# Mutating a minibinder against a gammaproteobacterial protein

The target is a virulence factor domain-containing protein from unclassified Gammaproteobacteria.

Target sequence: MAKLKIVYWNDIPGQVVVRVGRRSTRIRLPARFMRAIERASYRLKKQGKDAFFDPWHDVDQPFDGDIREQAKVLVRTLEEHYSEEVLDKLIRASGKDETRSLDS

Starting sequence of the 94-residue minibinder: SEDRYLFFYVMAAVGEFKGKGLKEAIKEALEEYYESGELRAAIEVIAKAAEKDPELRKAFIEALEEVIRDMPLSEDDKEFARSVVERLKEASRQ

Computed backbone of the complex, before any changes:
Amino acid sequence: MAKLKIVYWNDIPGQVVVRVGRRSTRIRLPARFMRAIERASYRLKKQGKDAFFDPWHDVDQPFDGDIREQAKVLVRTLEEHYSEEVLDKLIRASGKDETRSLDS
Amino acid sequence: SEDRYLFFYVMAAVGEFKGKGLKEAIKEALEEYYESGELRAAIEVIAKAAEKDPELRKAFIEALEEVIRDMPLSEDDKEFARSVVERLKEASRQ
């Protein structure tokens, strides 16, 4: 069974995971993503909250056809959506997308 | 180089398995880094964080002891992991 996932720290993507059977491939995003997670985690830690375990979660992604090609498309989509400006806003909110908090 | 972010990549892997509990999640992440040939690097980055986080330190010691016992590590890797366990236990006494 094949799965395509995004691993998030709060609302900041950290990596893309392709799982085929027992094998996993982790695809790293451009460095600005982990830099944003580092900065947002520092803000969360200053609030006395767990910044290193609880914020991590993964979200399954639907895909059609070749999972490895779809993973490349997903990486490009994430790169295009999460500009430096978008990431700066997420950092200031400790990694939370203020518009998405209304959906839960 | 992105070595400064290695801790967060390791924690992302730990987080993917966190439904199993902290110790088991650490074991799963260490097994993955063992398979990729990066076990020592993963151990060192978690160890550094564990020096200042007692809950992480306790879980990491337990996970390392199980890895030393259960995984087919070289004798050099076992000695390295044991030295890290001893360093962390000494930190717990302070």

Every structure and outcome described here reflects a computed view of the interface rather than a laboratory measurement.

## E16->D

The binder mutation E16->D is predicted to impair binding severely. In helix 1, E16 forms salt bridges with target K5, R19 and R26, despite lying near the target's acidic D58. With aspartate, the binder cannot be placed reliably. The charge is unchanged, so the shorter side chain probably fails to reach all its basic partners.

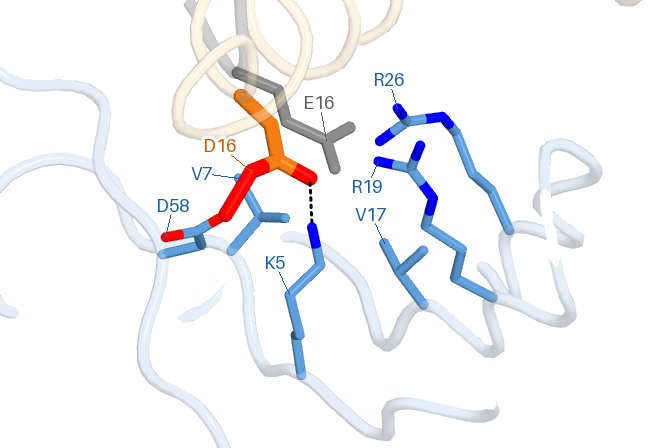
E16->D, with the old side chain in gray, the new one in orange and target residues, including K5, R19, R26 and D58, in blue. In every panel, a dashed line is a polar contact in that particular model; some don't hold up in repeat predictions, and the text doesn't count them.

## A12->M

The calculation strongly disfavors A12->M, also in helix 1. The binder's alanine rests against target W56, whereas the methionine variant has no dependable binding mode. A methyl group may be all that fits where the helix approaches this ring.

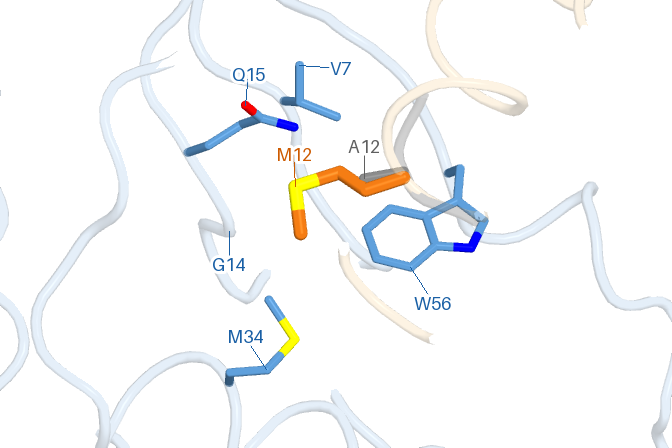
A12->M among target V7, G14, Q15, M34 and W56.

## V14->T

V14->T brings a large predicted loss. Binder V14, in helix 1, contacts target F53, and the substitution leaves the complex poorly defined. Threonine has nearly the shape of valine but exchanges a methyl for a hydroxyl, suggesting that this contact needs a nonpolar surface.

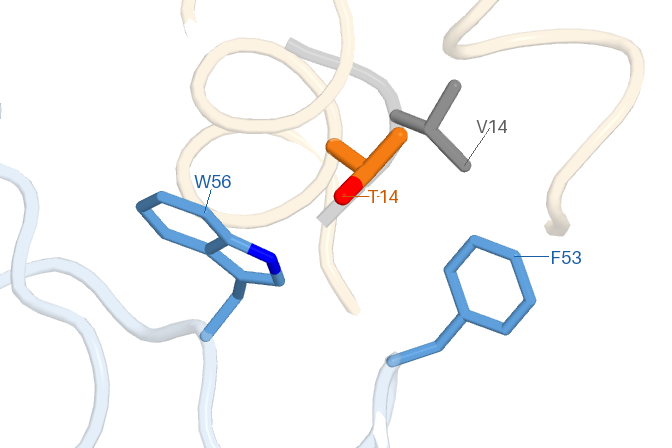
V14->T beside target F53 and W56.

## V14->W

At the same binder position, V14->W is predicted to be highly deleterious. No convincing arrangement replaces the one in which valine meets target F53. Tryptophan is hydrophobic but much larger, so the two variants together imply that both size and polarity matter.

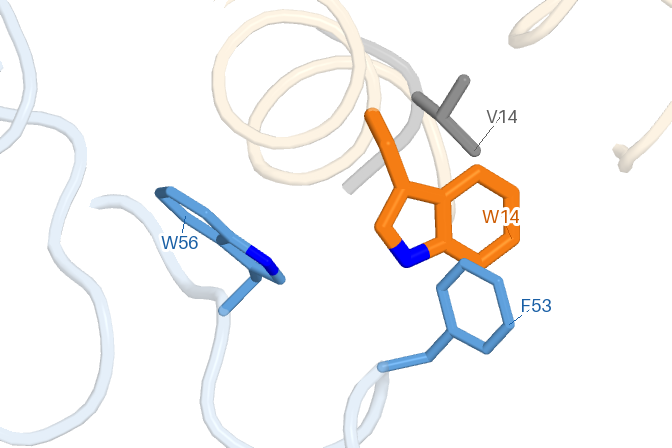
V14->W beside target F53 and W56.

## Y9->W

Y9->W in binder helix 1 is predicted to destabilize the complex. Tyrosine lies against target R28 and M34; tryptophan keeps both contacts and adds target Q15. The contacts do not explain the loss, but they show that touching more residues need not mean fitting better.

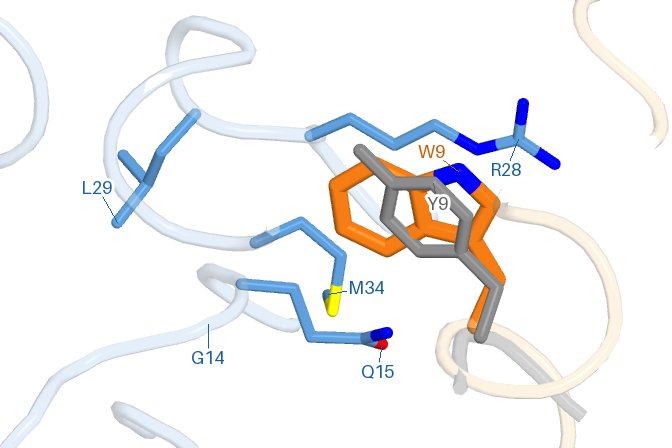
Y9->W with target Q15, R28, M34 and their neighbors.

## F8->Y

F8->Y is predicted to improve binding and enters the parent sequence. This helix 1 ring still packs against target M34, I37 and E38, while its new hydroxyl forms a hydrogen bond to target S41. Binder D53 and L56 also gain contact with target F52. The benefit plausibly comes from adding a polar bond without sacrificing aromatic packing.

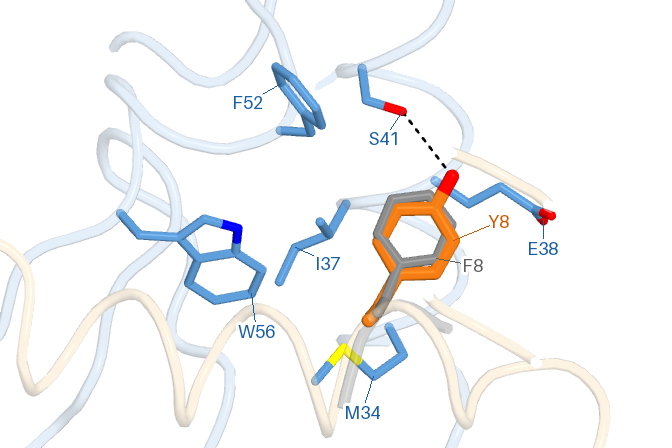
F8->Y with target M34, I37, E38, S41, F52 and W56.

## E32->L

A large predicted loss follows from E32->L in binder helix 2. Glutamate both lies against target R26 and forms a salt bridge with it; with leucine, the binder's placement becomes uncertain. Nonpolar contact apparently cannot substitute for the charge pair.

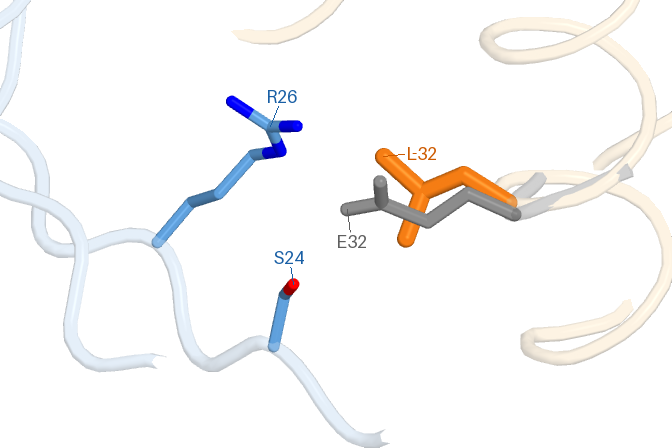
E32->L, laid onto the earlier design's pose, near target S24 and R26.

## A13->L

A13->L is strongly disfavored by the calculation. In helix 1, binder A13 only grazes target Q15 and R26, yet leucine leaves no well-defined complex. Sparse contacts do not guarantee spare room, and the larger side chain may crowd the target's arginine.

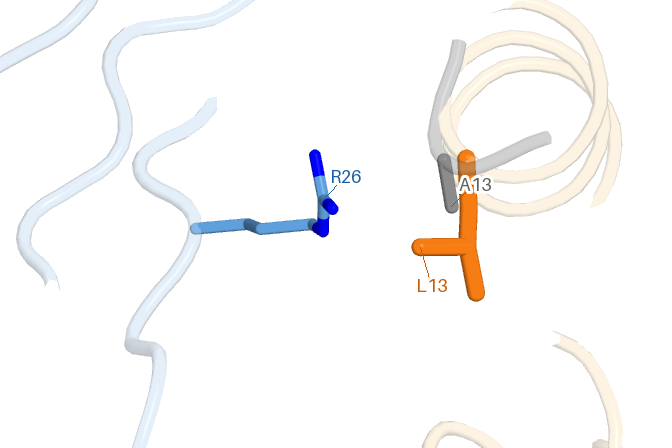
A13->L next to target R26.

## Y5->R

The binder loop mutation Y5->R is predicted to destabilize the complex greatly. Tyrosine leans on target M34 and R35, while the arginine variant finds no reliable position. Losing the ring and bringing a positive charge near R35 could both contribute.

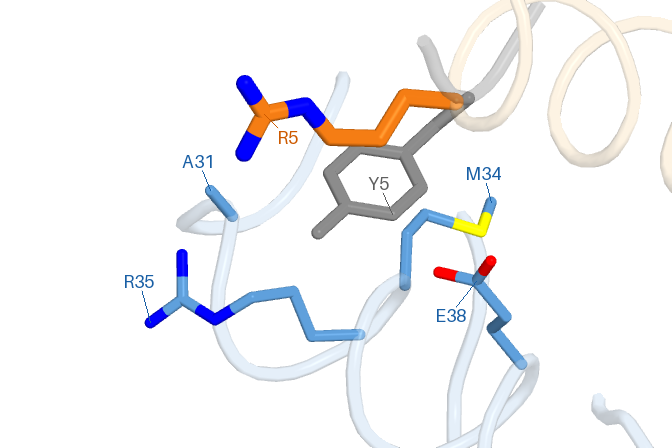
Y5->R with target A31, M34, R35 and E38.

## I26->L

I26->L gives a predicted gain and joins F8->Y in the parent sequence. Neither side chain at this helix 2 position touches the target consistently, and binder L56 loses its contact with target F52. The contacts leave the gain unexplained, although better packing within the binder is one possibility.

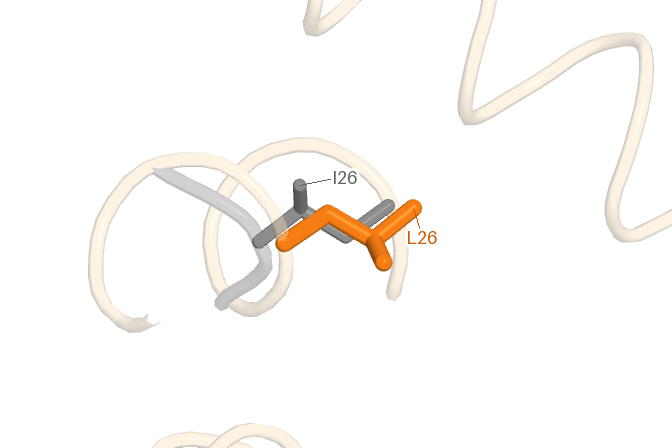
I26->L, with no target residue close enough to draw.

## Y34->K

Y34->K is predicted to impair binding. Neither residue at this helix 2 site makes a lasting target contact, but binder E32 loses its packing against target R26. The tyrosine may act indirectly, by helping to position its helix.

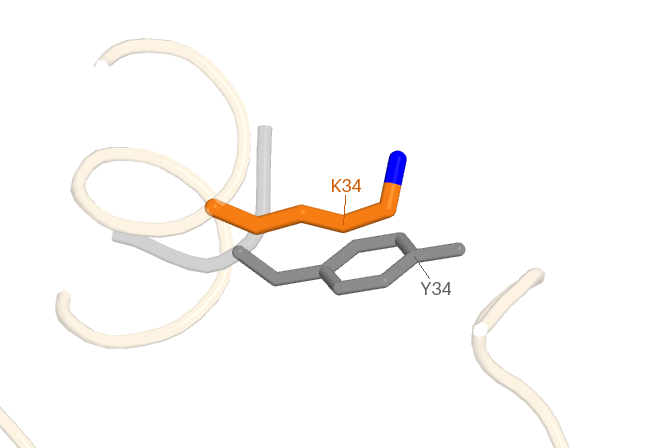
Y34->K, with no target residue near enough to show.

## L22->A

L22->A is predicted to be neutral, so the parent sequence keeps its leucine. Alanine still touches target F53 from helix 2. Binder M11 gains packing against target F53, and binder L56 against target F52. Binder K18 trades packing against target D54 for a hydrogen bond to the F53 backbone. These adjustments may offset the smaller side chain.

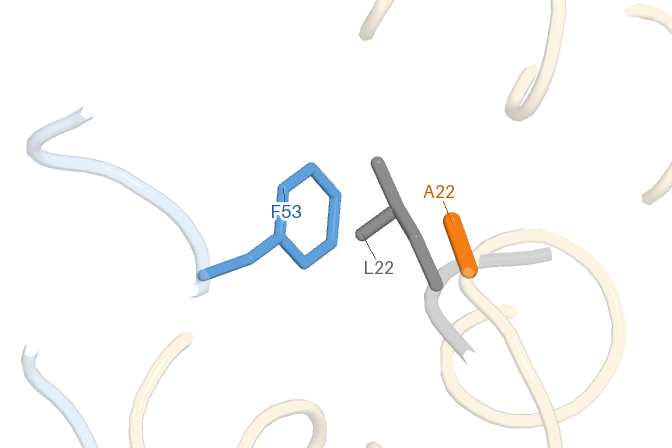
L22->A beside target F53.

## A13->Y

The calculation heavily disfavors A13->Y. In the current parent sequence, A13 rests against target R26. Tyrosine does too, but binder E32 loses both its packing and its salt bridge with that arginine. Together with the leucine variant, this suggests that bulk here disrupts the arrangement around R26.

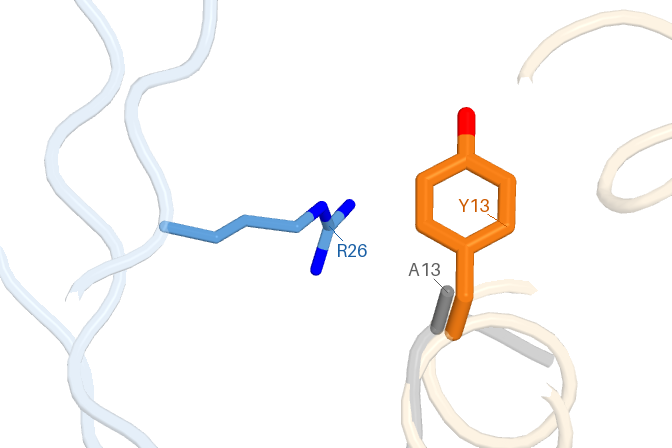
A13->Y next to target R26.

## L22->K

L22->K is predicted to be beneficial and is carried into the parent sequence. Lysine preserves the contact with target F53, presumably through its methylene chain, and binder M11 and L26 now meet that residue too. Binder K18 stops packing against target F53 and D54 but gains a hydrogen bond to the F53 backbone. Because the neutral alanine variant shares the M11 contact and this bond, they are unlikely to explain the gain alone.

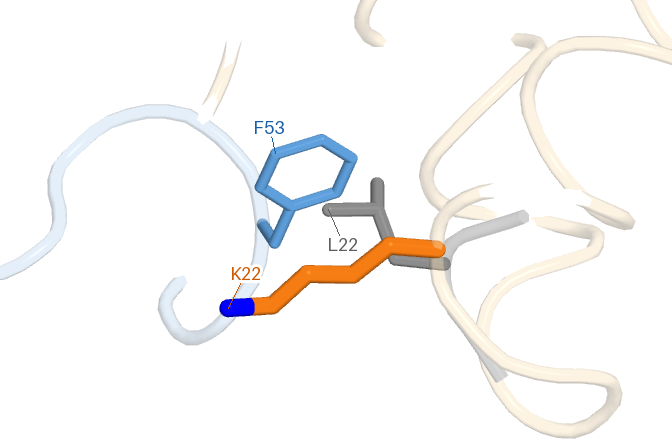
L22->K beside target F53.

## Y9->F

Y9->F produces a large predicted loss. The binder's ring keeps contact with target R28 but exchanges target M34 for R26, and binder Y5 no longer packs against target R35 and E38. Since tryptophan is also disfavored, tyrosine's shape and hydroxyl may together seat this region, although no hydrogen bond from Y9 to the target is evident.

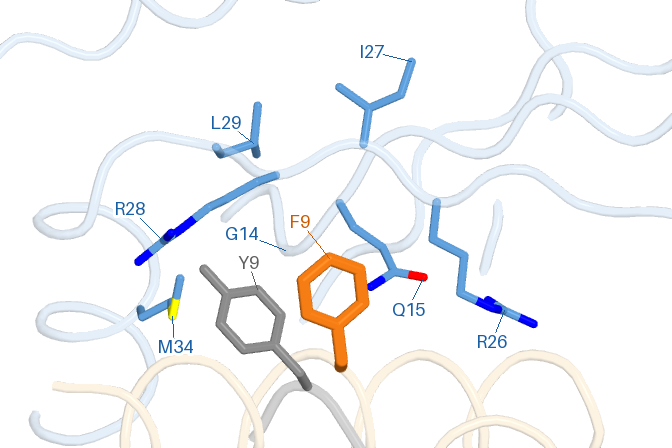
Y9->F with target R26, R28, M34 and their neighbors.

## E32->K

The charge reversal E32->K is predicted to weaken binding sharply. The salt bridge to target R26 disappears, and lysine merely brushes target R22 and R26. Binder E16 also loses its salt bridge to target R19. As with leucine, the likely cause is removal of a negative charge facing a basic patch.

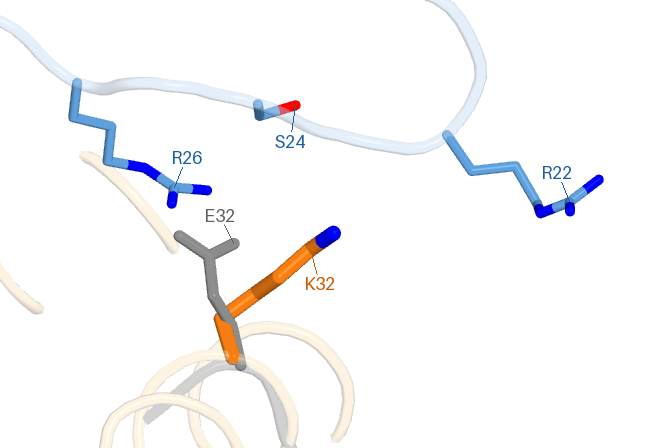
E32->K near target R22, S24 and R26.

## The final sequence and its interface

The best design combines F8->Y, L22->K and I26->L. It has a confidently modelled interface and a large predicted gain over the starting design.

Final sequence: SEDRYLFYYVMAAVGEFKGKGKKEALKEALEEYYESGELRAAIEVIAKAAEKDPELRKAFIEALEEVIRDMPLSEDDKEFARSVVERLKEASRQ

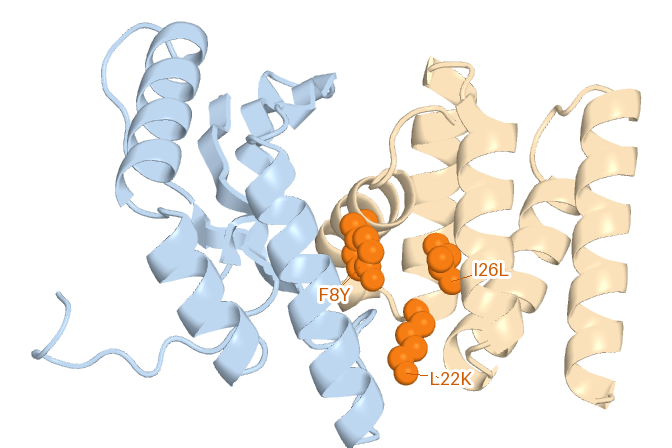
The final complex, with the target in pale blue, the binder in pale orange and side chains that differ from the start as orange spheres.

The predictions favor a binder that complements three regions of this target. The basic strand residues K5, R19 and R26 call for acidic partners, supplied by glutamates at binder positions 16 and 32. The target helix bearing M34, I37 and S41 suits aromatic packing from binder Y5, Y8 and Y9, with Y8 hydrogen bonding to S41 and binder R4 pairing with target E38.

The target's aromatic F52, F53 and W56 are best matched by the nonpolar surfaces of binder F7, M11, A12 and V14, while binder K18 bonds to the nearby target backbone. Lysine at binder position 22 and leucine at 26 are favored beside target F53.

Within the binder, the calculations argue against enlarging A12 or A13, making V14 polar or bulky, shortening E16, and removing or reversing the charge of E32. They also favor keeping tyrosine at positions 5, 9 and 34, even though the last has no steady contact with the target.